An arginine on a strand of the target lay amid the starting interface, within reach of aliphatic, aromatic and charged side chains of the binder. The target was a PemK/MazF family toxin of a type II toxin-antitoxin system, from an unclassified Bifidobacterium, and the binder was a nanobody.

Target sequence: MVMQFFKGDVICTDFHPPKGHEQTKRRYAVVISNDDFNKECNLQIVCPISNGNNGFPLHFNIEDSLLNGHDAKYGKVSGFVQVEQMKSFDLNARDTEYIGRLSPVMMRRLTSAALSCLY

Starting nanobody sequence: QVQLVQSGGGLVQAGGSLRLSCAASVRNFEDFLVGWYRQAPGKQRELVADIYRDGRTRYADSGKGRFTISRDNAKNTVYLQMNRLKPEDTAVYYCHADDYGENGESAWGQGTQVTVSS

In silico complex, binder last:
């Protein structure tokens, strides 16, 4: 059965499939694409959560914006949402784990930032 | 402000059924992703099921095939029908709603205890 992912989901997935003996790189990310896109394209546009630059306008410190807590299988969800690093993934074709939901305030900030990359 | 008021829950024997209800006080309920989470003692709060405005649903593996989420937008209410309950389903169940529109909000219900005896 196809797992569904919605705008505002925080997920953990493999960003770079391993090559040969390379280890899988799992990272947290936020789904920023709207749910019509998610349904119609069977793709999700995500922004990774990683180290960031607190002064950089497209990096947003996640802090306490995760609605269902901070603990996850791979440790606390911490760091910066890096909007300029947005990627289009088929999350169902990856080993993707649902983690939780971001606050609406943070999602509005991320959405505005993503739009600013195109205007 | 969204307020979510839960009802249902309680003590039931293993194999039994319960129906949880969550009523929202909001004018645009149909725009919300609504659902149910649960938290057992010593465990993290985990997704049980949610449902989007177009009827798309998600179910955690633990309740798949036994639990059914539904929504009645006319009554601003989301339901969780839980069948063939197991002791492992014992937890506090919380409804949750969020909307990522321009004026979107999120809220949690107050929680209701579900206890499944063997």
């Amino acid at each position: 059965m196809v797992m569904q992912f919605f705008k505002g989901d925080v997920i953990c997935t493999d960003f770079h499939p391993p090559k040969g003996h390379e280890q899988t790189k799992r990272r947290y990310a936020v789904v920023i694409s709207n749910d019509d896109f998610n349904k119609e394209c069977n793709l999700q546009i995500v922004c990774p959560i990683s180290n960031g630059n607190n002064g950089f306008p497209l990096h947003f410190n996640i802090e306490d914006s995760l609605l269902n807590g901070h603990d996850a299988k791979y440790g606390k969800v911490s760091g910066f949402v890096q909007v300029e690093q947005m990627k289009s993934f088929d999350l169902n074709a990856r080993d993707t784990e649902y983690i939780g939901r971001l606050s609406p305030v943070m999602m509005r900030r991320l959405t505005s930032a993503a739009l600013s990359c195109l205007y | 402000q969204v307020q979510l008021v839960q009802s249902g829950g309680g003590l039931v024997q293993a194999g039994g059924s319960l129906r949880l209800s969550c009523a929202a006080s909001v004018r645009n309920f149909e725009d919300f992703l609504v659902g149910w989470y649960r938290q057992a003692p010593g465990k993290q709060r985990e997704l049980v099921a949610d449902i989007y405005r177009d009827g798309r649903t998600r179910y955690a593996d633990s309740g798949k095939g036994r639990f059914t989420i539904s929504r009645d937008n006319a009554k601003n209410t989301v339901y969780l029908q839980m069948n063939r309950l197991k002791p492992e389903d014992t937890a506090v169940y919380y409804c949750h709603a969020d909307d990522y529109g321009e004026n979107g909000e999120s809220a949690w219900g107050q929680g209701t205890q579900v206890t499944v005896s063997s």

All structures were generated by a model, and all effects on binding were predicted from them rather than measured. Residues were numbered sequentially along each chain, not by an antibody scheme. Each mutant was made from, and compared with, the best design so far, called the baseline.

## Position 106

The first mutant had leucine in place of Ser106, a CDR3 residue that rested against the target's Pro104. Computed binding went down, and the starting design remained the baseline. The leucine kept that contact and reached the target's Leu67, while the binder's Tyr37 gained a hydrogen bond to target Asn68. These added contacts did not explain the decline.

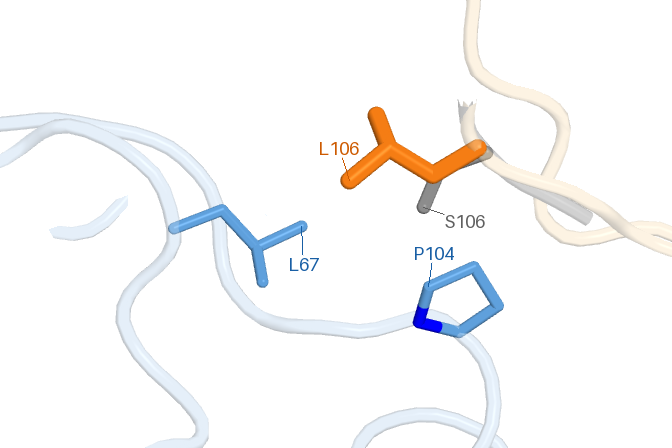
Leucine (orange) in place of Ser106 (gray), with the target's Leu67 and Pro104 in blue. The close-ups each come from a single predicted structure, whose polar contacts are dashed; the text follows the consensus of the predictions, so the two can differ.

## Positions 58 and 100

Glycine in place of Arg58 came together with phenylalanine in place of Tyr100. Arg58, in CDR2, had formed a salt bridge with the target's Asp9, hydrogen-bonded to the backbone of Gln4 and lain against Gln4 and Phe6. Tyr100, in CDR3, had touched the target's Lys7, Gly8, Arg101, Pro104 and Met107, with hydrogen bonds to Arg101 and the backbone of Leu102.

The modelled interface deteriorated sharply, and the pair was dropped. No reliable pose emerged. Both replacements removed hydrogen-bonding groups, so either could have been responsible.

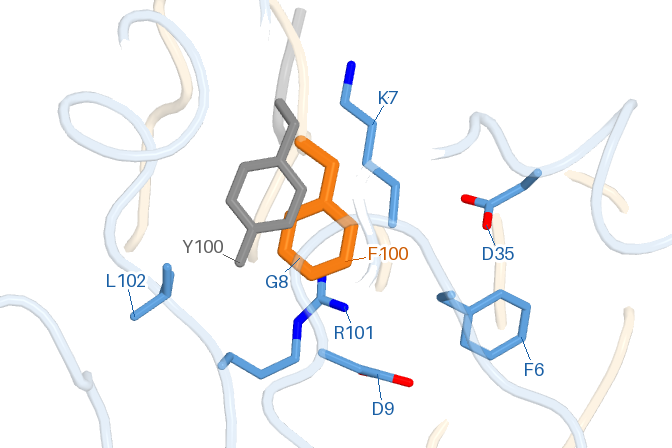
Phenylalanine in place of Tyr100, overlaid on the baseline pose near the target's Lys7, Gly8, Arg101 and Leu102.

## Position 58

Histidine in place of Arg58 changed only the residue that paired with the target's Asp9 and sat near the like charge of Arg101. This was expected to reduce affinity greatly, and the baseline stood. The mutant could not be placed with confidence. Histidine, shorter and mostly neutral, probably could not reach both Asp9 and the Gln4 backbone.

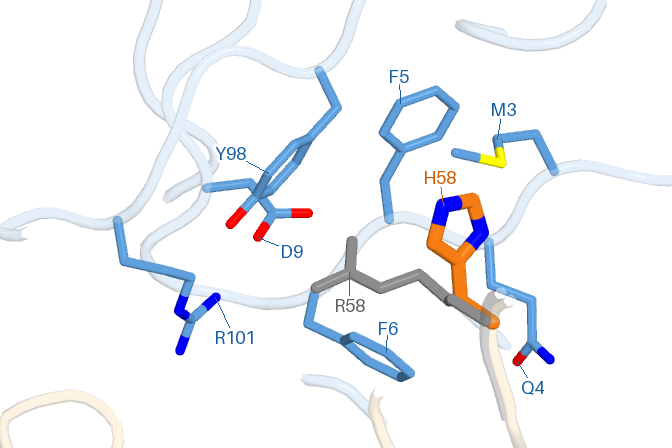
Histidine in place of Arg58, overlaid on the baseline pose near the target's Gln4, Phe6, Asp9 and Arg101.

## Positions 50 and 100

This mutant carried glutamate in place of Asp50, a CDR2 residue that grazed the target's Phe6, and tryptophan in place of Tyr100, the hydrogen-bond partner of target Arg101 and Leu102. Computed binding went far down, and neither was kept. The pose was too uncertain to give contacts. Losing the tyrosine hydroxyl was a plausible cause, though the longer acid may have contributed.

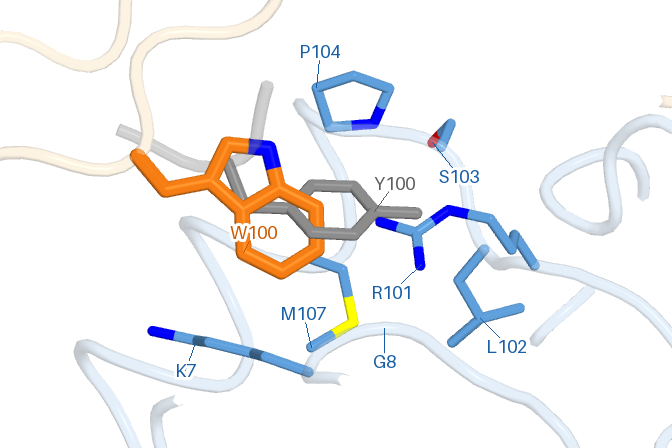
Tryptophan in place of Tyr100, with the target's Arg101, Leu102, Pro104 and Met107.

## Positions 103 and 106

Within CDR3, serine went in place of Asn103 and glutamate in place of Ser106. The asparagine had only brushed the target's Arg108, and Ser106 had leaned on its Pro104. The pair was expected to reduce affinity and was set aside. Without a dependable pose, the loss could not be traced to either replacement.

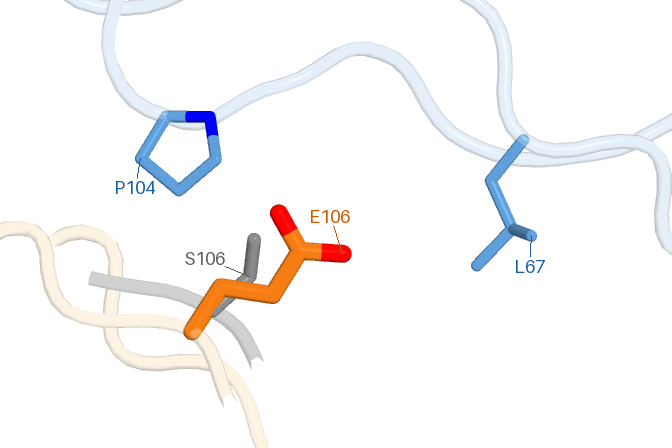
Glutamate in place of Ser106, beside the target's Leu67 and Pro104.

## Positions 56 and 58

Tyrosine in place of Arg56 was combined with leucine in place of Arg58. In CDR2, Arg56 had stretched along the target's Gln4, Phe6, Asp35 and Lys39, hydrogen-bonding to the Asp35 backbone, while Arg58 had held Asp9. A large deterioration of the modelled interface followed, leaving the baseline unchanged. No convincing arrangement was found. Leucine could not form the salt bridge, which may have been enough to account for the result.

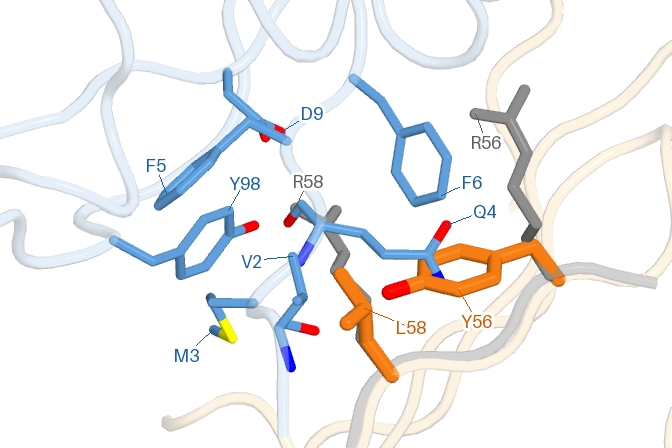
Tyrosine in place of Arg56 and leucine in place of Arg58, overlaid on the baseline pose near the target's Gln4, Phe6 and Asp9.

## Position 98

Alanine was put in place of Asp98, a CDR3 residue that formed a salt bridge with the target's Arg101. Computed binding went up, and this mutant became the baseline.

The alanine made only glancing contact with the target's Pro104, and framework Arg45 gained a hydrogen bond to the backbone of target Leu67. The salt bridge was gone, as were hydrogen bonds from binder Tyr37 to target Tyr98 and from binder Arg56 to target Asp35. Stripping water from a carboxylate is costly, and the salt bridge may not have repaid that cost beside a partly nonpolar surface.

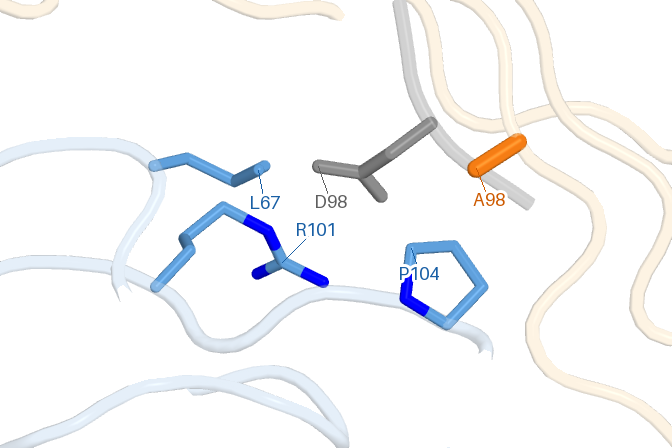
Alanine in place of Asp98, with the target's Leu67, Arg101 and Pro104.

## Positions 58 and 104

Isoleucine in place of Arg58 was paired with glutamine in place of Gly104. Arg58 still held the target's Asp9 and Gln4 and now also touched its Tyr98. Gly104, in CDR3, hydrogen-bonded through its backbone to the target's Arg108. The modelled interface deteriorated severely, and both replacements were discarded.

The nanobody shifted on the target, rearranging its framework contacts. Gln104 kept the backbone bond and lay against Arg108, but Ile58 touched only target Tyr98. Loss of the arginine's polar contacts seemed the likelier cause, although it was not isolated here.

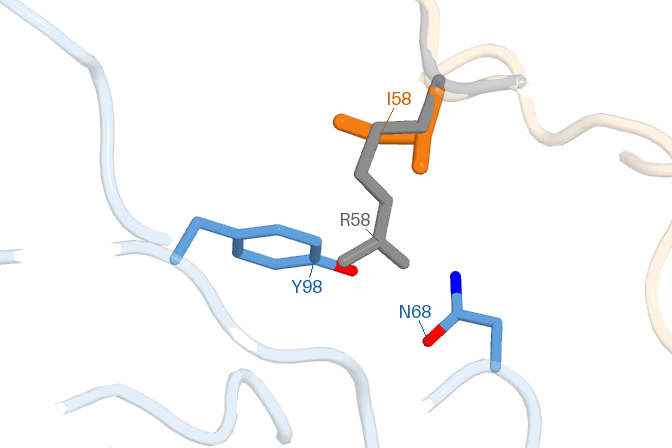
Isoleucine in place of Arg58, with the baseline overlaid on the mutant's pose near the target's Asn68 and Tyr98.

## Positions 56 and 104

Threonine in place of Arg56 was paired with alanine in place of Gly104. By now Arg56 lay only against the target's Gln4 and Phe6, and Gly104 still had its backbone bond to Arg108. Together they were expected to enhance affinity, and both joined Ala98 in the baseline.

Thr56 preserved the Gln4 and Phe6 contacts with a much smaller side chain. Ala104 lost the hydrogen bond but nestled against Pro104, Val105 and Arg108 on a target helix. The binder's Ala98 and His96 settled against target Pro104 and Leu67, respectively, while its Arg58 lost the bond to the Gln4 backbone. Closer nonpolar packing or reduced flexibility may have helped, but neither replacement could be credited alone.

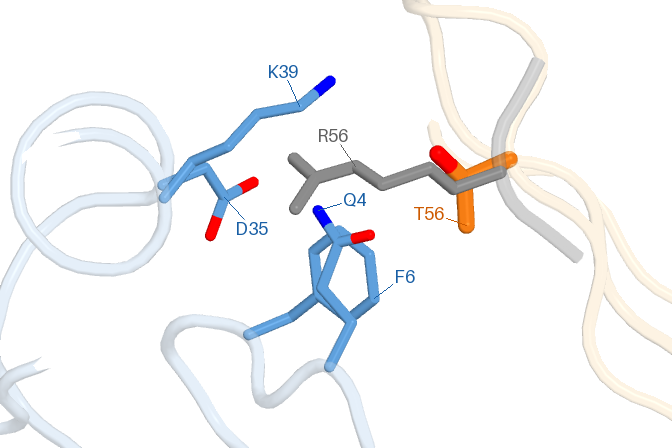
Threonine in place of Arg56, with the target's Gln4, Phe6, Asp35 and Lys39.

## Position 106

Glutamate in place of Ser106, which still touched the target's Pro104, now appeared alone. Computed binding stayed about level, and serine was retained. The glutamate made the same contact and found no charged partner. This hinted that serine at 103 had caused the earlier pair's decline, although the baseline had changed in between.

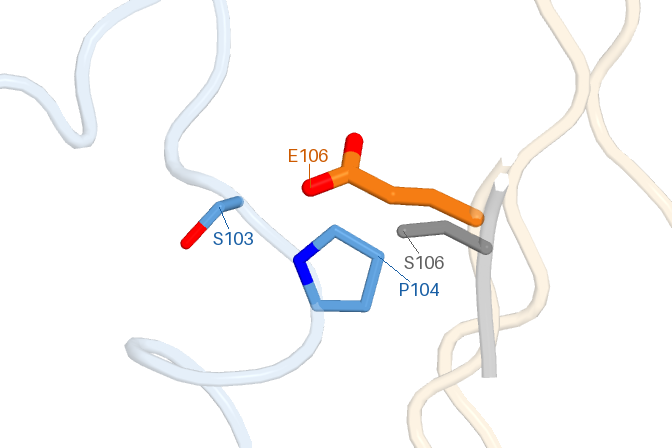
Glutamate in place of Ser106, beside the target's Ser103 and Pro104.

## Position 52

Glutamine went in place of Tyr52, a CDR2 residue that lay against the target's Phe6. The tyrosine had hydrogen-bonded to target Asp35 at the start, but to Arg101 in this baseline. The modelled interface improved, and the replacement was carried forward.

Gln52 kept the Phe6 contact and hydrogen-bonded to Asp35, while the binder's Arg58 regained its bond to the target's Gln4 backbone. A slimmer, flexible amide may have suited this space better than a ring, letting both polar contacts form.

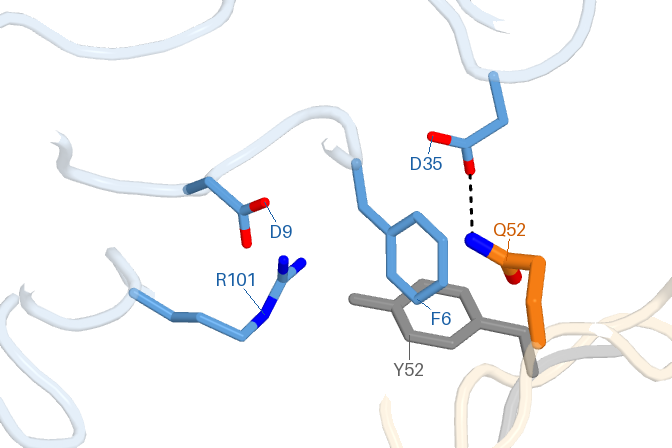
Glutamine in place of Tyr52, with the target's Phe6, Asp9, Asp35 and Arg101.

## Glutamine at position 100

The next mutant had glutamine in place of Tyr100. The ring now lay against the target's Arg101, Ser103, Pro104 and Met107, and the hydrogen bonds to Arg101 and Leu102 persisted. Computed binding went down steeply, so tyrosine stayed. Glutamine merely skimmed the target's Lys7, Gly8, Arg101 and Met107 and formed neither bond. A polar tip without the ring was apparently insufficient.

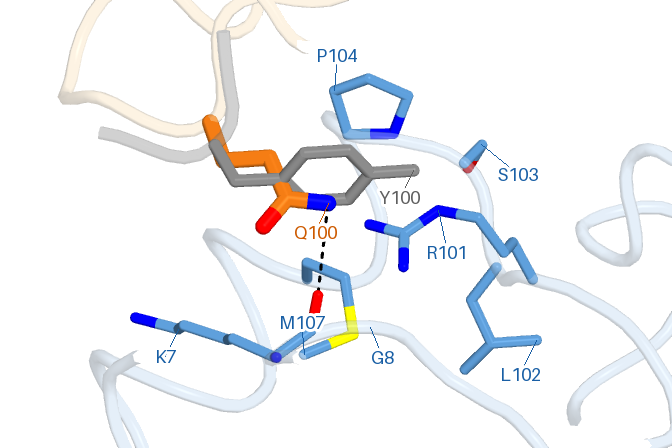
Glutamine in place of Tyr100, with the target's Lys7, Gly8, Arg101 and Met107.

## Tryptophan at position 100

Tryptophan in place of Tyr100, the partner of target Arg101 and Leu102, was this time the sole replacement. It was expected to reduce affinity substantially and was not adopted. The indole packed against the target's Lys7, Gly8, Arg101, Pro104 and Met107, and binder Asp50 gained a salt bridge to Arg101. Both of the tyrosine's hydrogen bonds were missing, however, suggesting that aromatic bulk could not substitute for a well-placed hydroxyl.

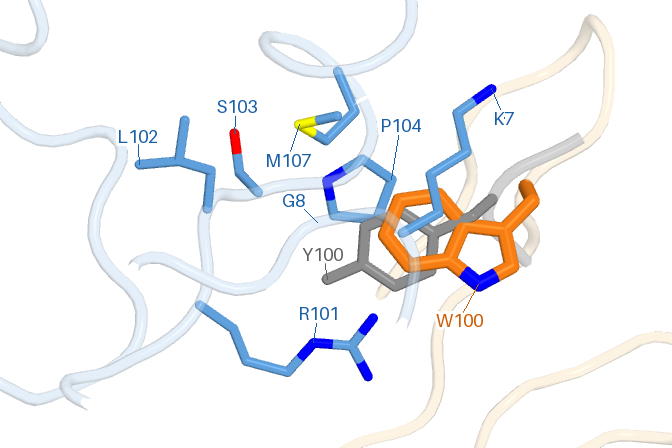
Tryptophan in place of Tyr100, with the target's Lys7, Arg101, Leu102 and Pro104.

## Threonine at position 100

Threonine in place of Tyr100 put a short side chain where the ring had met the target's Arg101, Pro104 and Met107. The modelled interface deteriorated greatly, and the baseline held. No trustworthy pose was obtained. Threonine's hydroxyl probably sat too close to its own backbone to reach the tyrosine's partners.

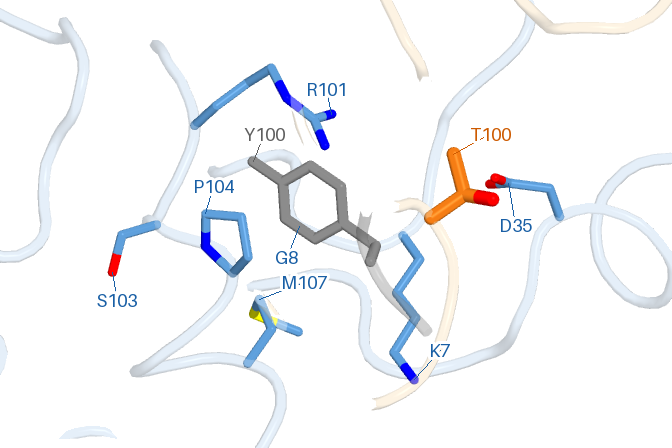
Threonine in place of Tyr100, overlaid on the baseline pose near the target's Arg101, Pro104 and Met107.

## Position 96

Lysine was put in place of His96, which rested on the target's Leu67 from the base of CDR3. Computed binding went down by a wide margin, and histidine was kept. Lysine still touched Leu67, so the contacts offered no explanation. One possibility was the cost of holding a charge against a hydrophobic side chain.

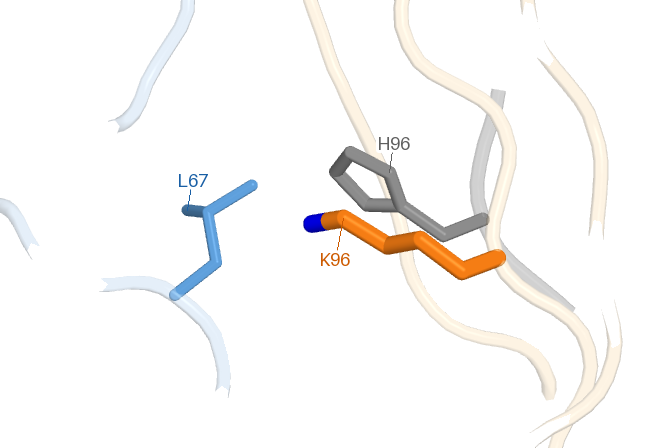
Lysine in place of His96, beside the target's Leu67.

## Position 56

Asparagine went in place of Thr56, which sat against the target's Gln4 and Phe6. The replacement was expected to reduce affinity, and threonine remained. Asn56 added a hydrogen bond to Gln4 but lost Phe6, which both arginine and threonine had touched. Covering that ring seemed to matter more than the extra bond.

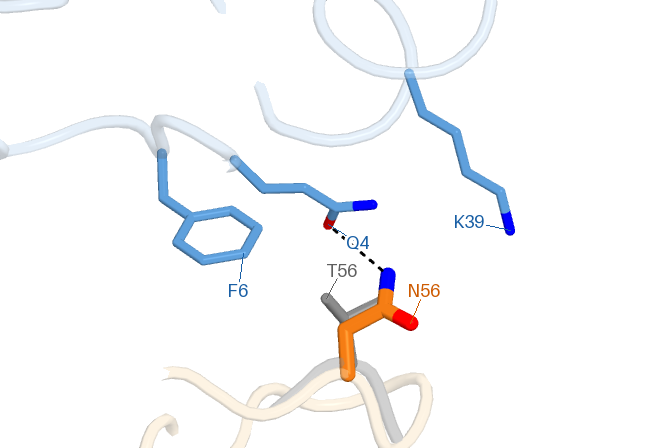
Asparagine in place of Thr56, with the target's Gln4, Phe6 and Lys39.

## Position 54

This mutant had phenylalanine in place of Asp54, a CDR2 residue that formed a salt bridge with the target's Lys39. The modelled interface deteriorated, and the baseline was unchanged. The ring found no lasting contact with the target, so the charge pair had probably been lost without compensation.

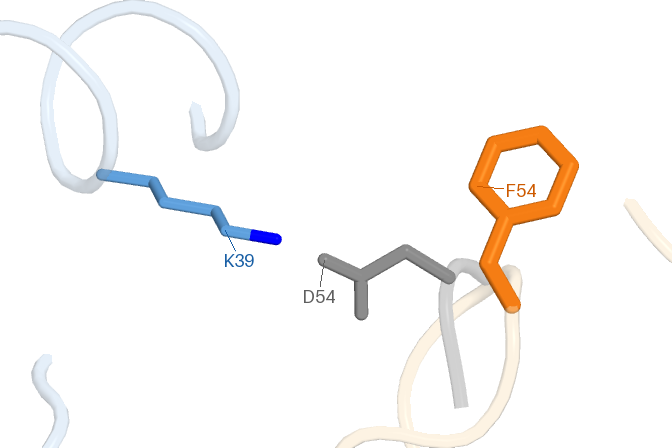
Phenylalanine in place of Asp54, with the target's Lys39.

## The resulting design

The best design overall carried glutamine in place of Tyr52, threonine in place of Arg56, and alanine in place of both Asp98 and Gly104. Its computed binding was far above that of the start, and its interface was predicted with confidence.

Final nanobody sequence: QVQLVQSGGGLVQAGGSLRLSCAASVRNFEDFLVGWYRQAPGKQRELVADIQRDGTTRYADSGKGRFTISRDNAKNTVYLQMNRLKPEDTAVYYCHAADYGENAESAWGQGTQVTVSS

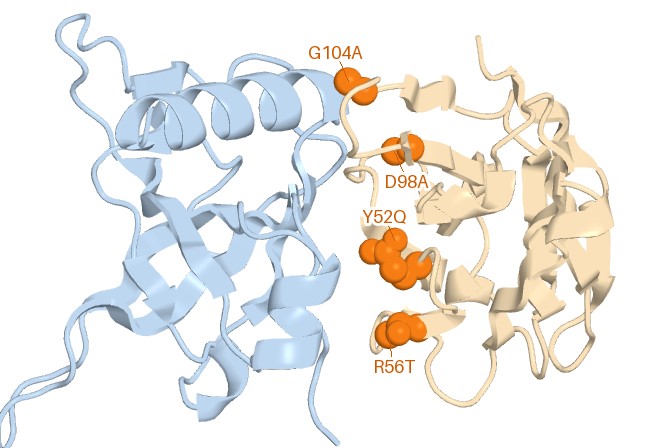
The whole final complex, with the target in pale blue, the binder in pale orange and the side chains that differ from the start as orange spheres.

The predictions favored a binder anchored by arginine at 58, reaching the target's Asp9 and Gln4 backbone, and tyrosine at 100, combining ring packing with hydrogen bonds to target Arg101 and Leu102. Every mutant that altered either fared far worse. Elsewhere in CDR2, they favored glutamine at 52 toward the target's Asp35, an acid at 54 opposite Lys39, and a compact threonine at 56 against Phe6.

In CDR3, the preferred design had small nonpolar side chains at 98 and 104 against the target helix bearing Pro104, though alanine at 104 was only tested alongside threonine at 56. Histidine at 96 suited the target's Leu67, and position 106 accepted serine or glutamate. The predictions argued against lysine at 96, leucine at 106 and aspartate at 98, and against giving up the Phe6 contact at 56 for another hydrogen bond.